# Editing a nanobody against the iron transport protein FeoA

The target was Fe2+ transport system protein A (FeoA) from Rhodospirillales, a small protein associated with bacterial ferrous iron uptake. The sequence used may be one domain of a larger, modular protein.

Target sequence: MLVKGGQLLKVIEGTDVPTLASLKKGEQGYIREIGGDSTLKRKLLSMGIVKGVQVSVSHTAPLGDPRIYTLLGYDLSLRNDEAQTITVDLTKD

The binder was a nanobody of 119 residues, numbered here sequentially along the chain rather than by an antibody scheme.

Starting design: QVQLVESGGGLVQPGGSLRLSCAASGSTFIPNYMGWYRQAPGEQRESVASMNSAGIAFYADSVKGRFTISRDNAKNTVALQMNSLKPEDTAVYYCHAIIVEDDDGYLYWGQGTQVTVSS

The site on the target comprised a helical stretch (Lys41, Arg42, Leu45, Ser46, Met47), the segment after it (Gly48, Val50, Lys51, Gly52, Val53) and a loop leading into a strand (Leu72, Gly73, Tyr74). Nothing was measured experimentally: all structures and binding effects are computational predictions.

Each variant was made from the working design, meaning the best so far, and compared with it. All edits were to the binder.

## F58I

The F58I variant was predicted to bind more weakly than the working design. Phe58, in CDR2, had rested against the target's Gly73 and Tyr74, and with isoleucine the binder could not be placed reliably. A flat aromatic ring probably suited that surface better than a shorter, branched side chain. Phe58 stayed.

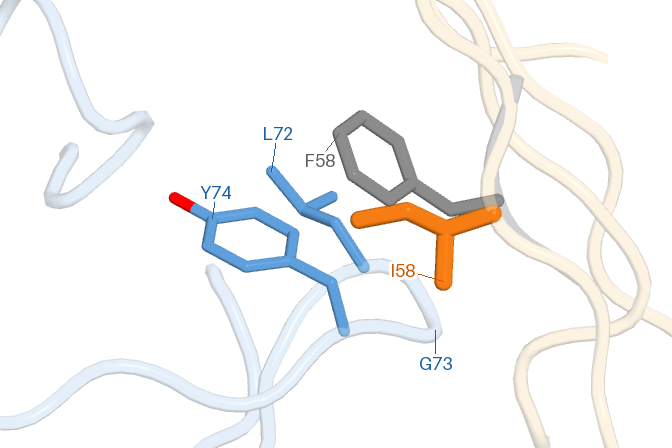
F58I laid onto the earlier design's pose near target Leu72, Gly73 and Tyr74, with the old side chain gray, the new one orange and target residues blue. In every panel, a dashed line is a polar contact in that particular model; the discussion ignores those that don't recur across predictions.

## F58M and I98R

The prediction for F58M with I98R was a large loss of binding, and the binder's position became uncertain. Besides removing the ring from Tyr74 of the target, the pair put a charge in place of CDR3's Ile98, which had nestled against the target's Val50 and Leu72. Burying arginine among hydrocarbon side chains would be costly, though either edit could have contributed. Neither was kept.

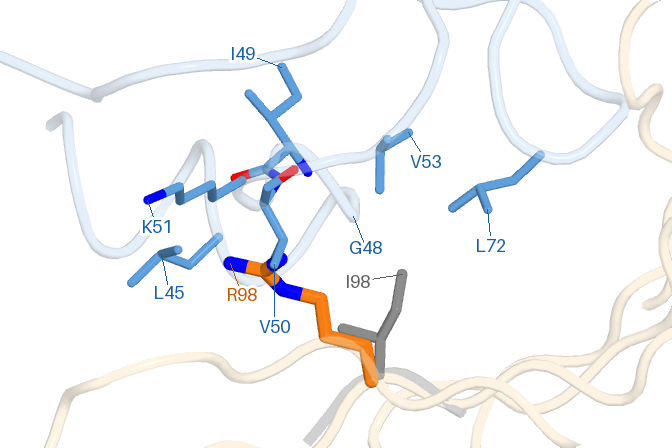
I98R laid onto the earlier design's pose, with target Val50, Val53 and Leu72.

## G105A and Y106P

Together, G105A and Y106P made a much poorer predicted binder, with no dependable binding geometry. In CDR3, Gly105 had only grazed the target's Leu45 and Val50, and Tyr106 had brushed the latter. Both edits restrict backbone angles, so the loop may have lost the shape it needed. Both were dropped.

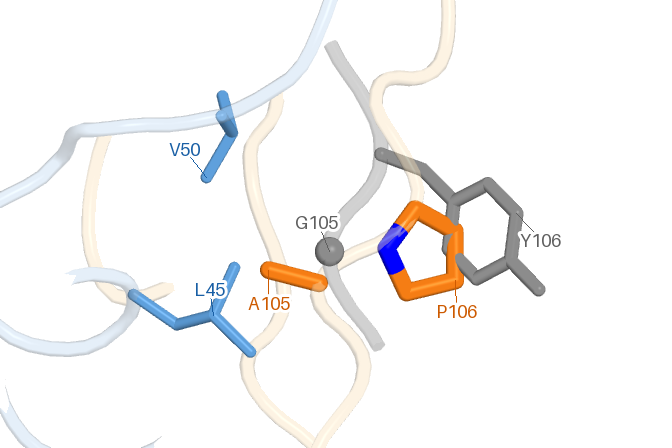
G105A and Y106P beside target Leu45 and Val50.

## Y106F

Adding Y106F was expected to make no real difference to binding. Phenylalanine brushed the target's Val50 just as tyrosine had, suggesting that the hydroxyl did little at the interface. The working design retained Tyr106.

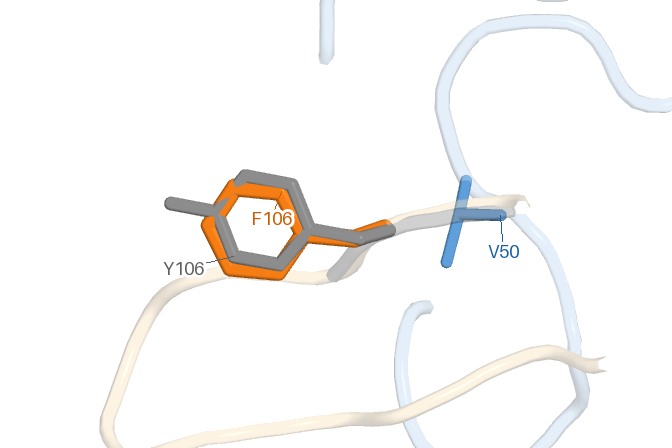
Y106F beside target Val50.

## D104N and G105S

Predicted binding of the D104N and G105S variant was far weaker than that of the working design, and its placement was unreliable. Asp104 had made only light contact with the target's Leu45, as had Gly105 with Leu45 and Val50. Removing a charge or adding a side chain to the glycine might have disturbed CDR3. The pair was discarded.

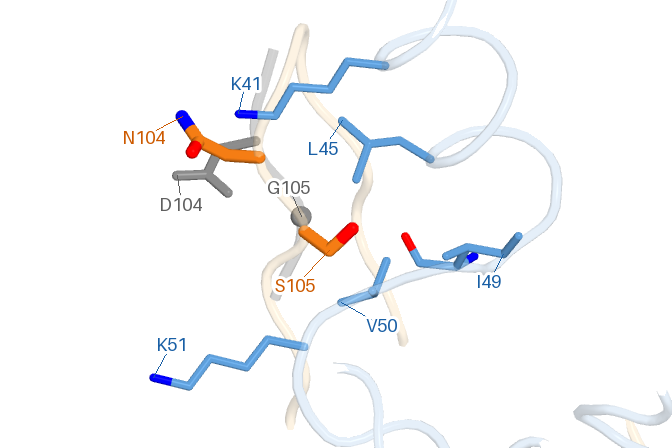
D104N and G105S laid onto the earlier design's pose, near target Lys41, Leu45 and Val50.

## Y59L and V100A

The computed result for Y59L with V100A was a loss of binding, with no trustworthy model of the complex. Tyr59, in CDR2, had skimmed the target's Gly73, while Val100, in CDR3, had sat against Leu45 on the target helix. Alanine would cover less of that leucine, but the loss could not be assigned to one edit. Neither was carried forward.

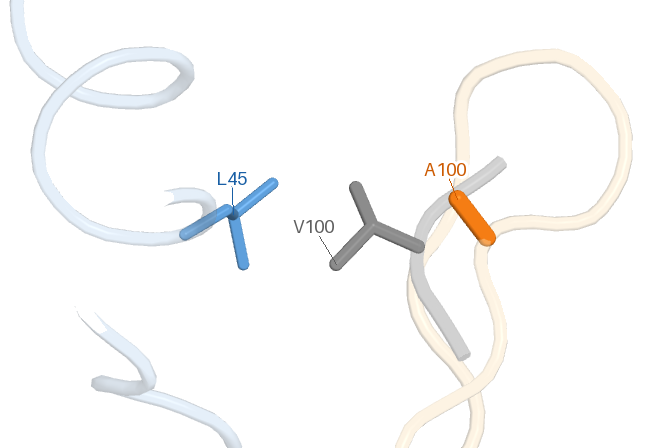
V100A laid onto the earlier design's pose, beside target Leu45.

## Y106L and L107Y

Relative to the working design, Y106L with L107Y gave a poorer predicted binder whose orientation was uncertain. Tyr106 had been marginal to the interface, whereas Leu107, also in CDR3, had lain against the target's Gly52 and Val53. A larger, rigid ring may have fitted badly there. The pair was set aside.

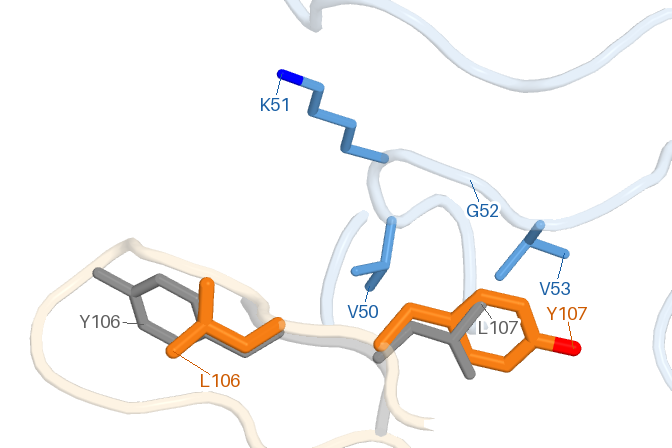
Y106L and L107Y near target Val50, Gly52 and Val53.

## Y33F and S50V

Adding Y33F and S50V was expected to tighten binding. In CDR1, Phe33 kept the ring's contacts with the target's Met47, Gly48, Leu72 and Tyr74, but gave up tyrosine's hydrogen bond to the backbone of Ser46. In CDR2, the binder's new Val50 only grazed the target's Leu72, whose backbone the serine had hydrogen-bonded. Elsewhere, framework Gln44 lost its hydrogen bond to the target's Gln28, and Phe58 no longer pressed on Gly73.

Lost contacts alone did not explain a gain. One possibility is that this greasy patch favored nonpolar partners, since a buried hydroxyl must repay the cost of shedding water. Both edits entered the working design.

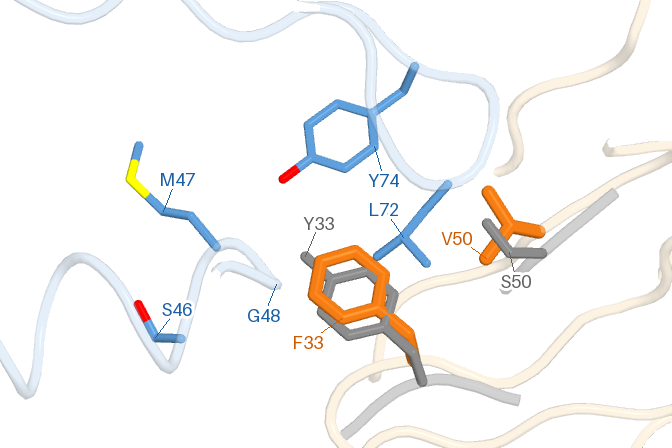
Y33F and S50V with target Ser46, Met47, Gly48, Leu72 and Tyr74.

## F33L and D103T

The F33L and D103T variant had predicted binding on par with the working design. Leu33 made only faint contact with the four target residues the ring had covered. In CDR3, Asp103 had formed a salt bridge with the target's Arg42 and a backbone hydrogen bond with Lys41, whereas threonine simply leaned on Arg42. The contacts did not explain why these losses were tolerated. Neither edit was adopted.

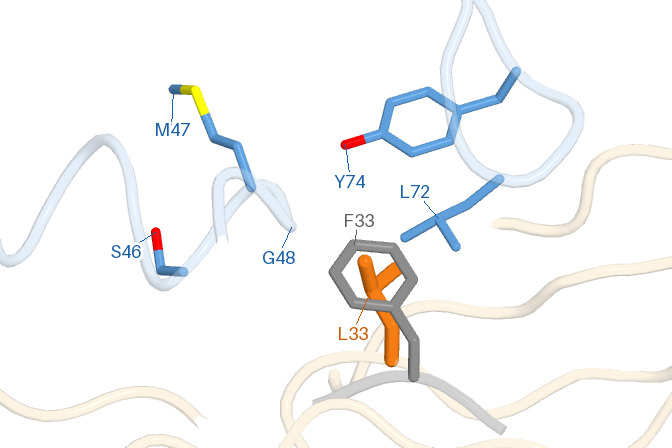
F33L with target Met47, Gly48, Leu72 and Tyr74.

## F33L and V100I

For F33L with V100I, the prediction was a large loss of binding. Leu33 again merely skimmed the target's Met47, Gly48 and Leu72, and this time missed Tyr74. Ile100 kept valine's contact with the target's Leu45 and also reached Ser46. Since F33L had been tolerated with a different partner, the extra bulk against the helix, or the combination, may have been responsible. Both were dropped.

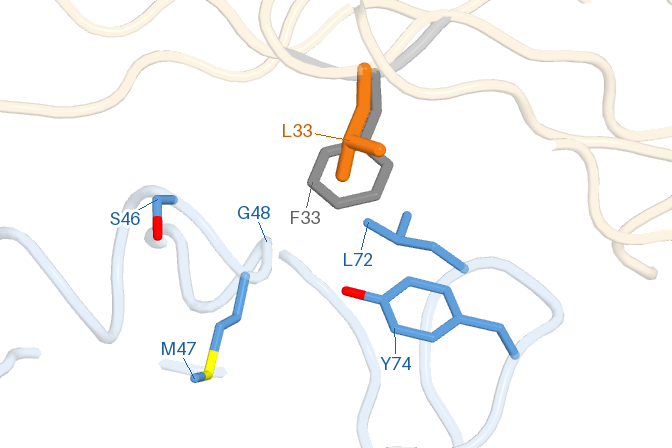
F33L near target Ser46, Met47, Gly48, Leu72 and Tyr74.

## E101D and D102S

E101D with D102S made the nanobody a better predicted binder. In CDR3, neither glutamate nor aspartate at position 101 touched the target consistently, and Ser102 lost the slight contact that Asp102 had with the target's Arg42. The contacts therefore offered no explanation. Removing one charge from a run of four acidic residues may have eased repulsion within the loop. Both edits joined the working design.

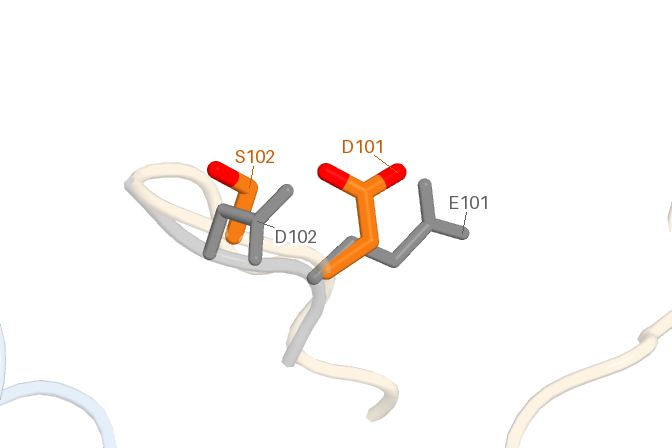
E101D and D102S, with no target residue close enough to be drawn.

## D104Y and G105R

Adding D104Y and G105R was expected to weaken binding greatly, and the model no longer settled on a clear arrangement. Asp104 had lightly touched the target's Lys41 and Leu45, with Gly105 beside Leu45 and Val50. Two bulky side chains may have overcrowded this part of CDR3, and arginine brought positive charge toward an already basic helix. Neither was kept.

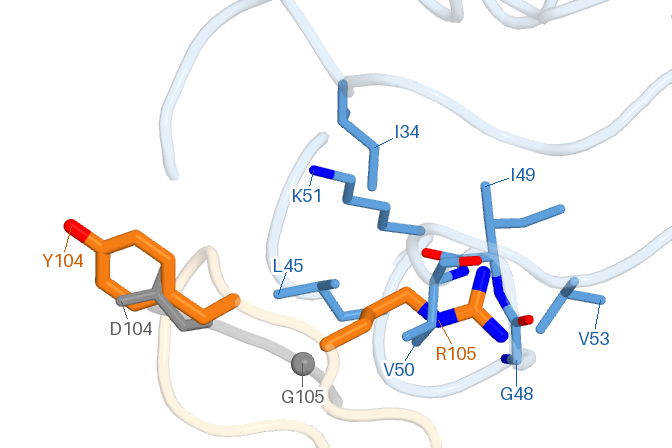
D104Y and G105R laid onto the earlier design's pose, near target Leu45, Val50 and Lys51.

## I98Y and G105N

The I98Y and G105N variant was predicted to bind far more weakly than the working design and could not be positioned with confidence. Tyrosine may have been too large for Ile98's place against the target's Val50 and Leu72. However, every variant so far that replaced Gly105 had also fared badly, so the cause remained ambiguous. The pair was discarded.

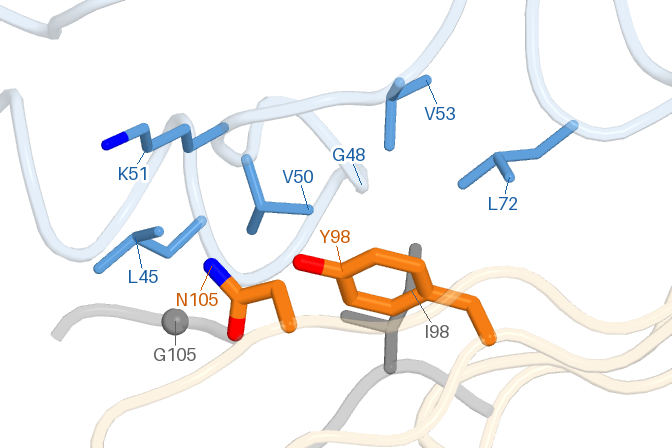
I98Y and G105N with target Leu45, Val50 and Leu72.

## N32S and V100I

The computed effect of N32S with V100I was a loss of binding. In CDR1, serine gave up Asn32's light contact with the target's Ser46, while Ile100 met Leu45 much as valine had. Both variants carrying V100I had now lost ground, hinting that valine was the better size, although the edit was never tried alone. Asn32 and Val100 stayed.

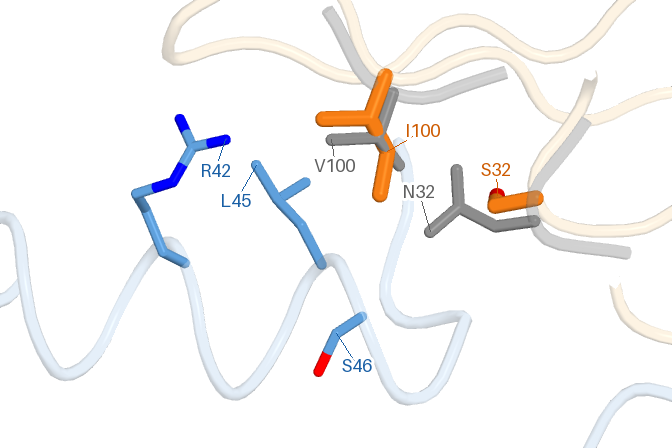
N32S and V100I near target Arg42, Leu45 and Ser46.

## D103W and D104N

Compared with the working design, D103W with D104N gave a much poorer predicted binder. Trp103 preserved the backbone hydrogen bond to the target's Lys41 but lost the salt bridge to Arg42. Asn104 still grazed Leu45 but no longer Lys41. Because a variant with Thr103 had managed without the bridge, tryptophan's bulk or the removal of both negative charges seemed likelier causes. Neither edit was retained.

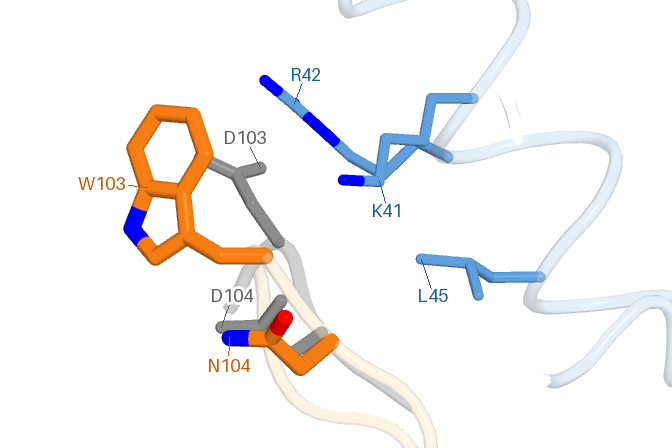
D103W and D104N with target Lys41, Arg42 and Leu45.

## S102D and L107F

Adding S102D and L107F was expected to make binding much weaker, and the binder's placement became doubtful. The first edit restored an acidic residue where serine had made no lasting target contact. The second put a ring in place of Leu107, against the target's Gly52 and Val53. Earlier designs had docked well with Asp102, so suspicion fell on the ring, as with L107Y, though neither was isolated. Both edits were dropped.

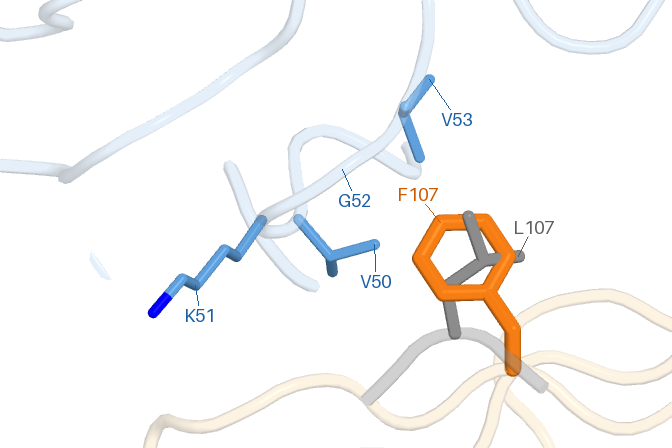
L107F near target Val50, Gly52 and Val53.

## F33Y and D104M

Predicted binding of the F33Y and D104M variant fell far below that of the working design. Tyr33 kept the ring contacts and hydrogen-bonded to the target's Ser46 backbone and Tyr74, and the binder's Val50 settled against Leu72. Met104 grazed the target's Leu45 but lost aspartate's touch on Lys41. The added contacts evidently did not ensure a gain, and burying the hydroxyl or losing the charge could have been costly. The pair was set aside.

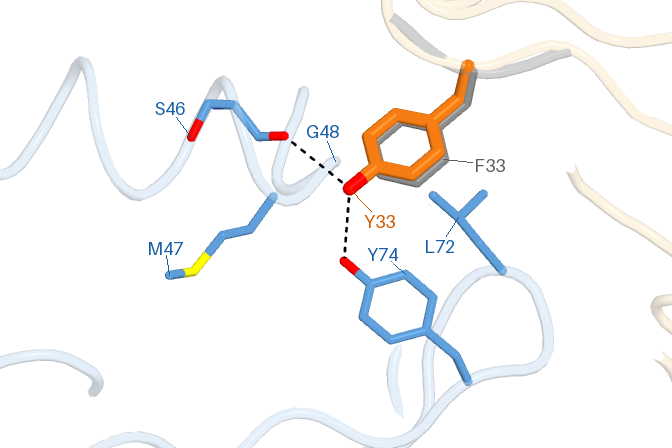
F33Y with target Ser46, Met47, Gly48, Leu72 and Tyr74.

## G105L

The prediction for G105L was a large loss of binding, with no reliable position for the binder. This single edit isolated Gly105, which had only skimmed the target's Leu45 and Val50. Even a hydrophobic side chain was unwelcome beside those hydrophobic residues. Taken with the Ala, Ser, Arg and Asn variants, this suggested either no room for a side chain or a backbone shape that needed glycine. Gly105 stayed.

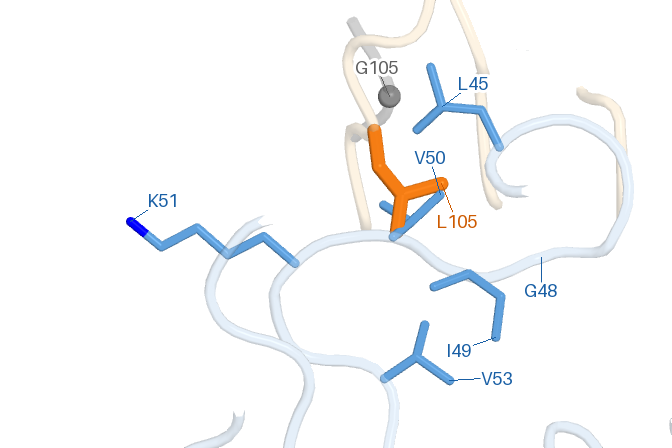
G105L laid onto the earlier design's pose, near target Leu45, Gly48 and Val50.

## I98V

I98V made the nanobody a better predicted binder than the working design. Valine kept isoleucine's contacts with the target's Val50 and Leu72 while being one carbon smaller. No new partner explained the gain, but a snug space would fit this result and the losses seen in the Arg98 and Tyr98 variants. The edit was carried forward.

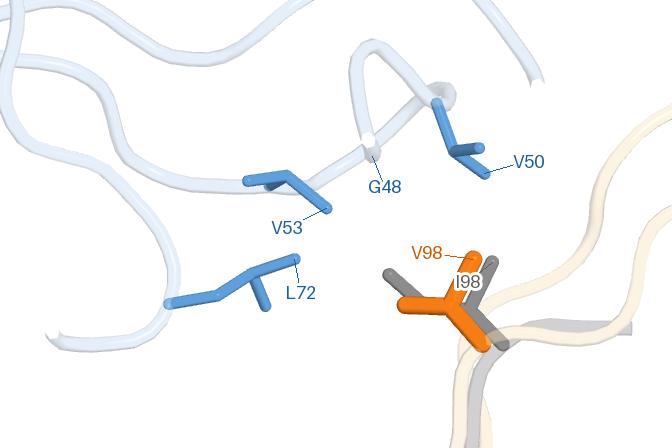
I98V with target Gly48, Val50, Val53 and Leu72.

## The resulting design

The best design overall carried Y33F, S50V, I98V, E101D and D102S. It was predicted to bind far better than the starting design, with a confidently modelled interface.

Final design: QVQLVESGGGLVQPGGSLRLSCAASGSTFIPNFMGWYRQAPGEQRESVAVMNSAGIAFYADSVKGRFTISRDNAKNTVALQMNSLKPEDTAVYYCHAVIVDSDDGYLYWGQGTQVTVSS

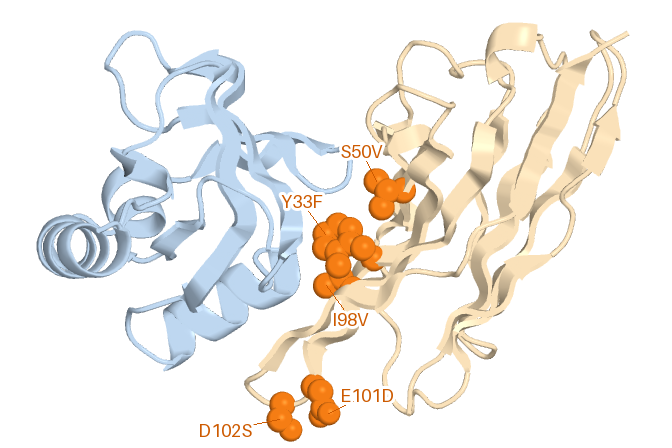
The whole final complex, with the target pale blue, the binder pale orange and side chains that differ from the start as orange spheres.

## What this target wants from a binder

The predictions favored a mostly nonpolar, closely fitted interface. Two binder rings carried one side: Phe33 against the target's Met47, Gly48, Leu72 and Tyr74, and Phe58 against Tyr74. Leucine at 33 was tolerated in only one of its pairings. Compact aliphatic side chains in CDR3 carried the rest, with Val98 on the target's Val50 and Leu72, Val100 on Leu45, and Leu107 on Val53.

At the basic edge of the site, the binder's Asp103 engaged the target's Lys41 and Arg42, although a threonine variant held level. Valine at binder position 50, Asp101 and Ser102 each arrived in a favorable pair, so their separate contributions were unknown.

The predictions argued most consistently against replacing Gly105, and also against isoleucine at 58. With less certainty, because the edits came in pairs, they disfavored large or charged residues at 98, resizing Val100, rings at 103 or 107, and removing Asp104. Overall, they favored fit over added bulk or extra hydrogen bonds, and the preservation of CDR3 residues that may shape the loop even when they have little contact with the target.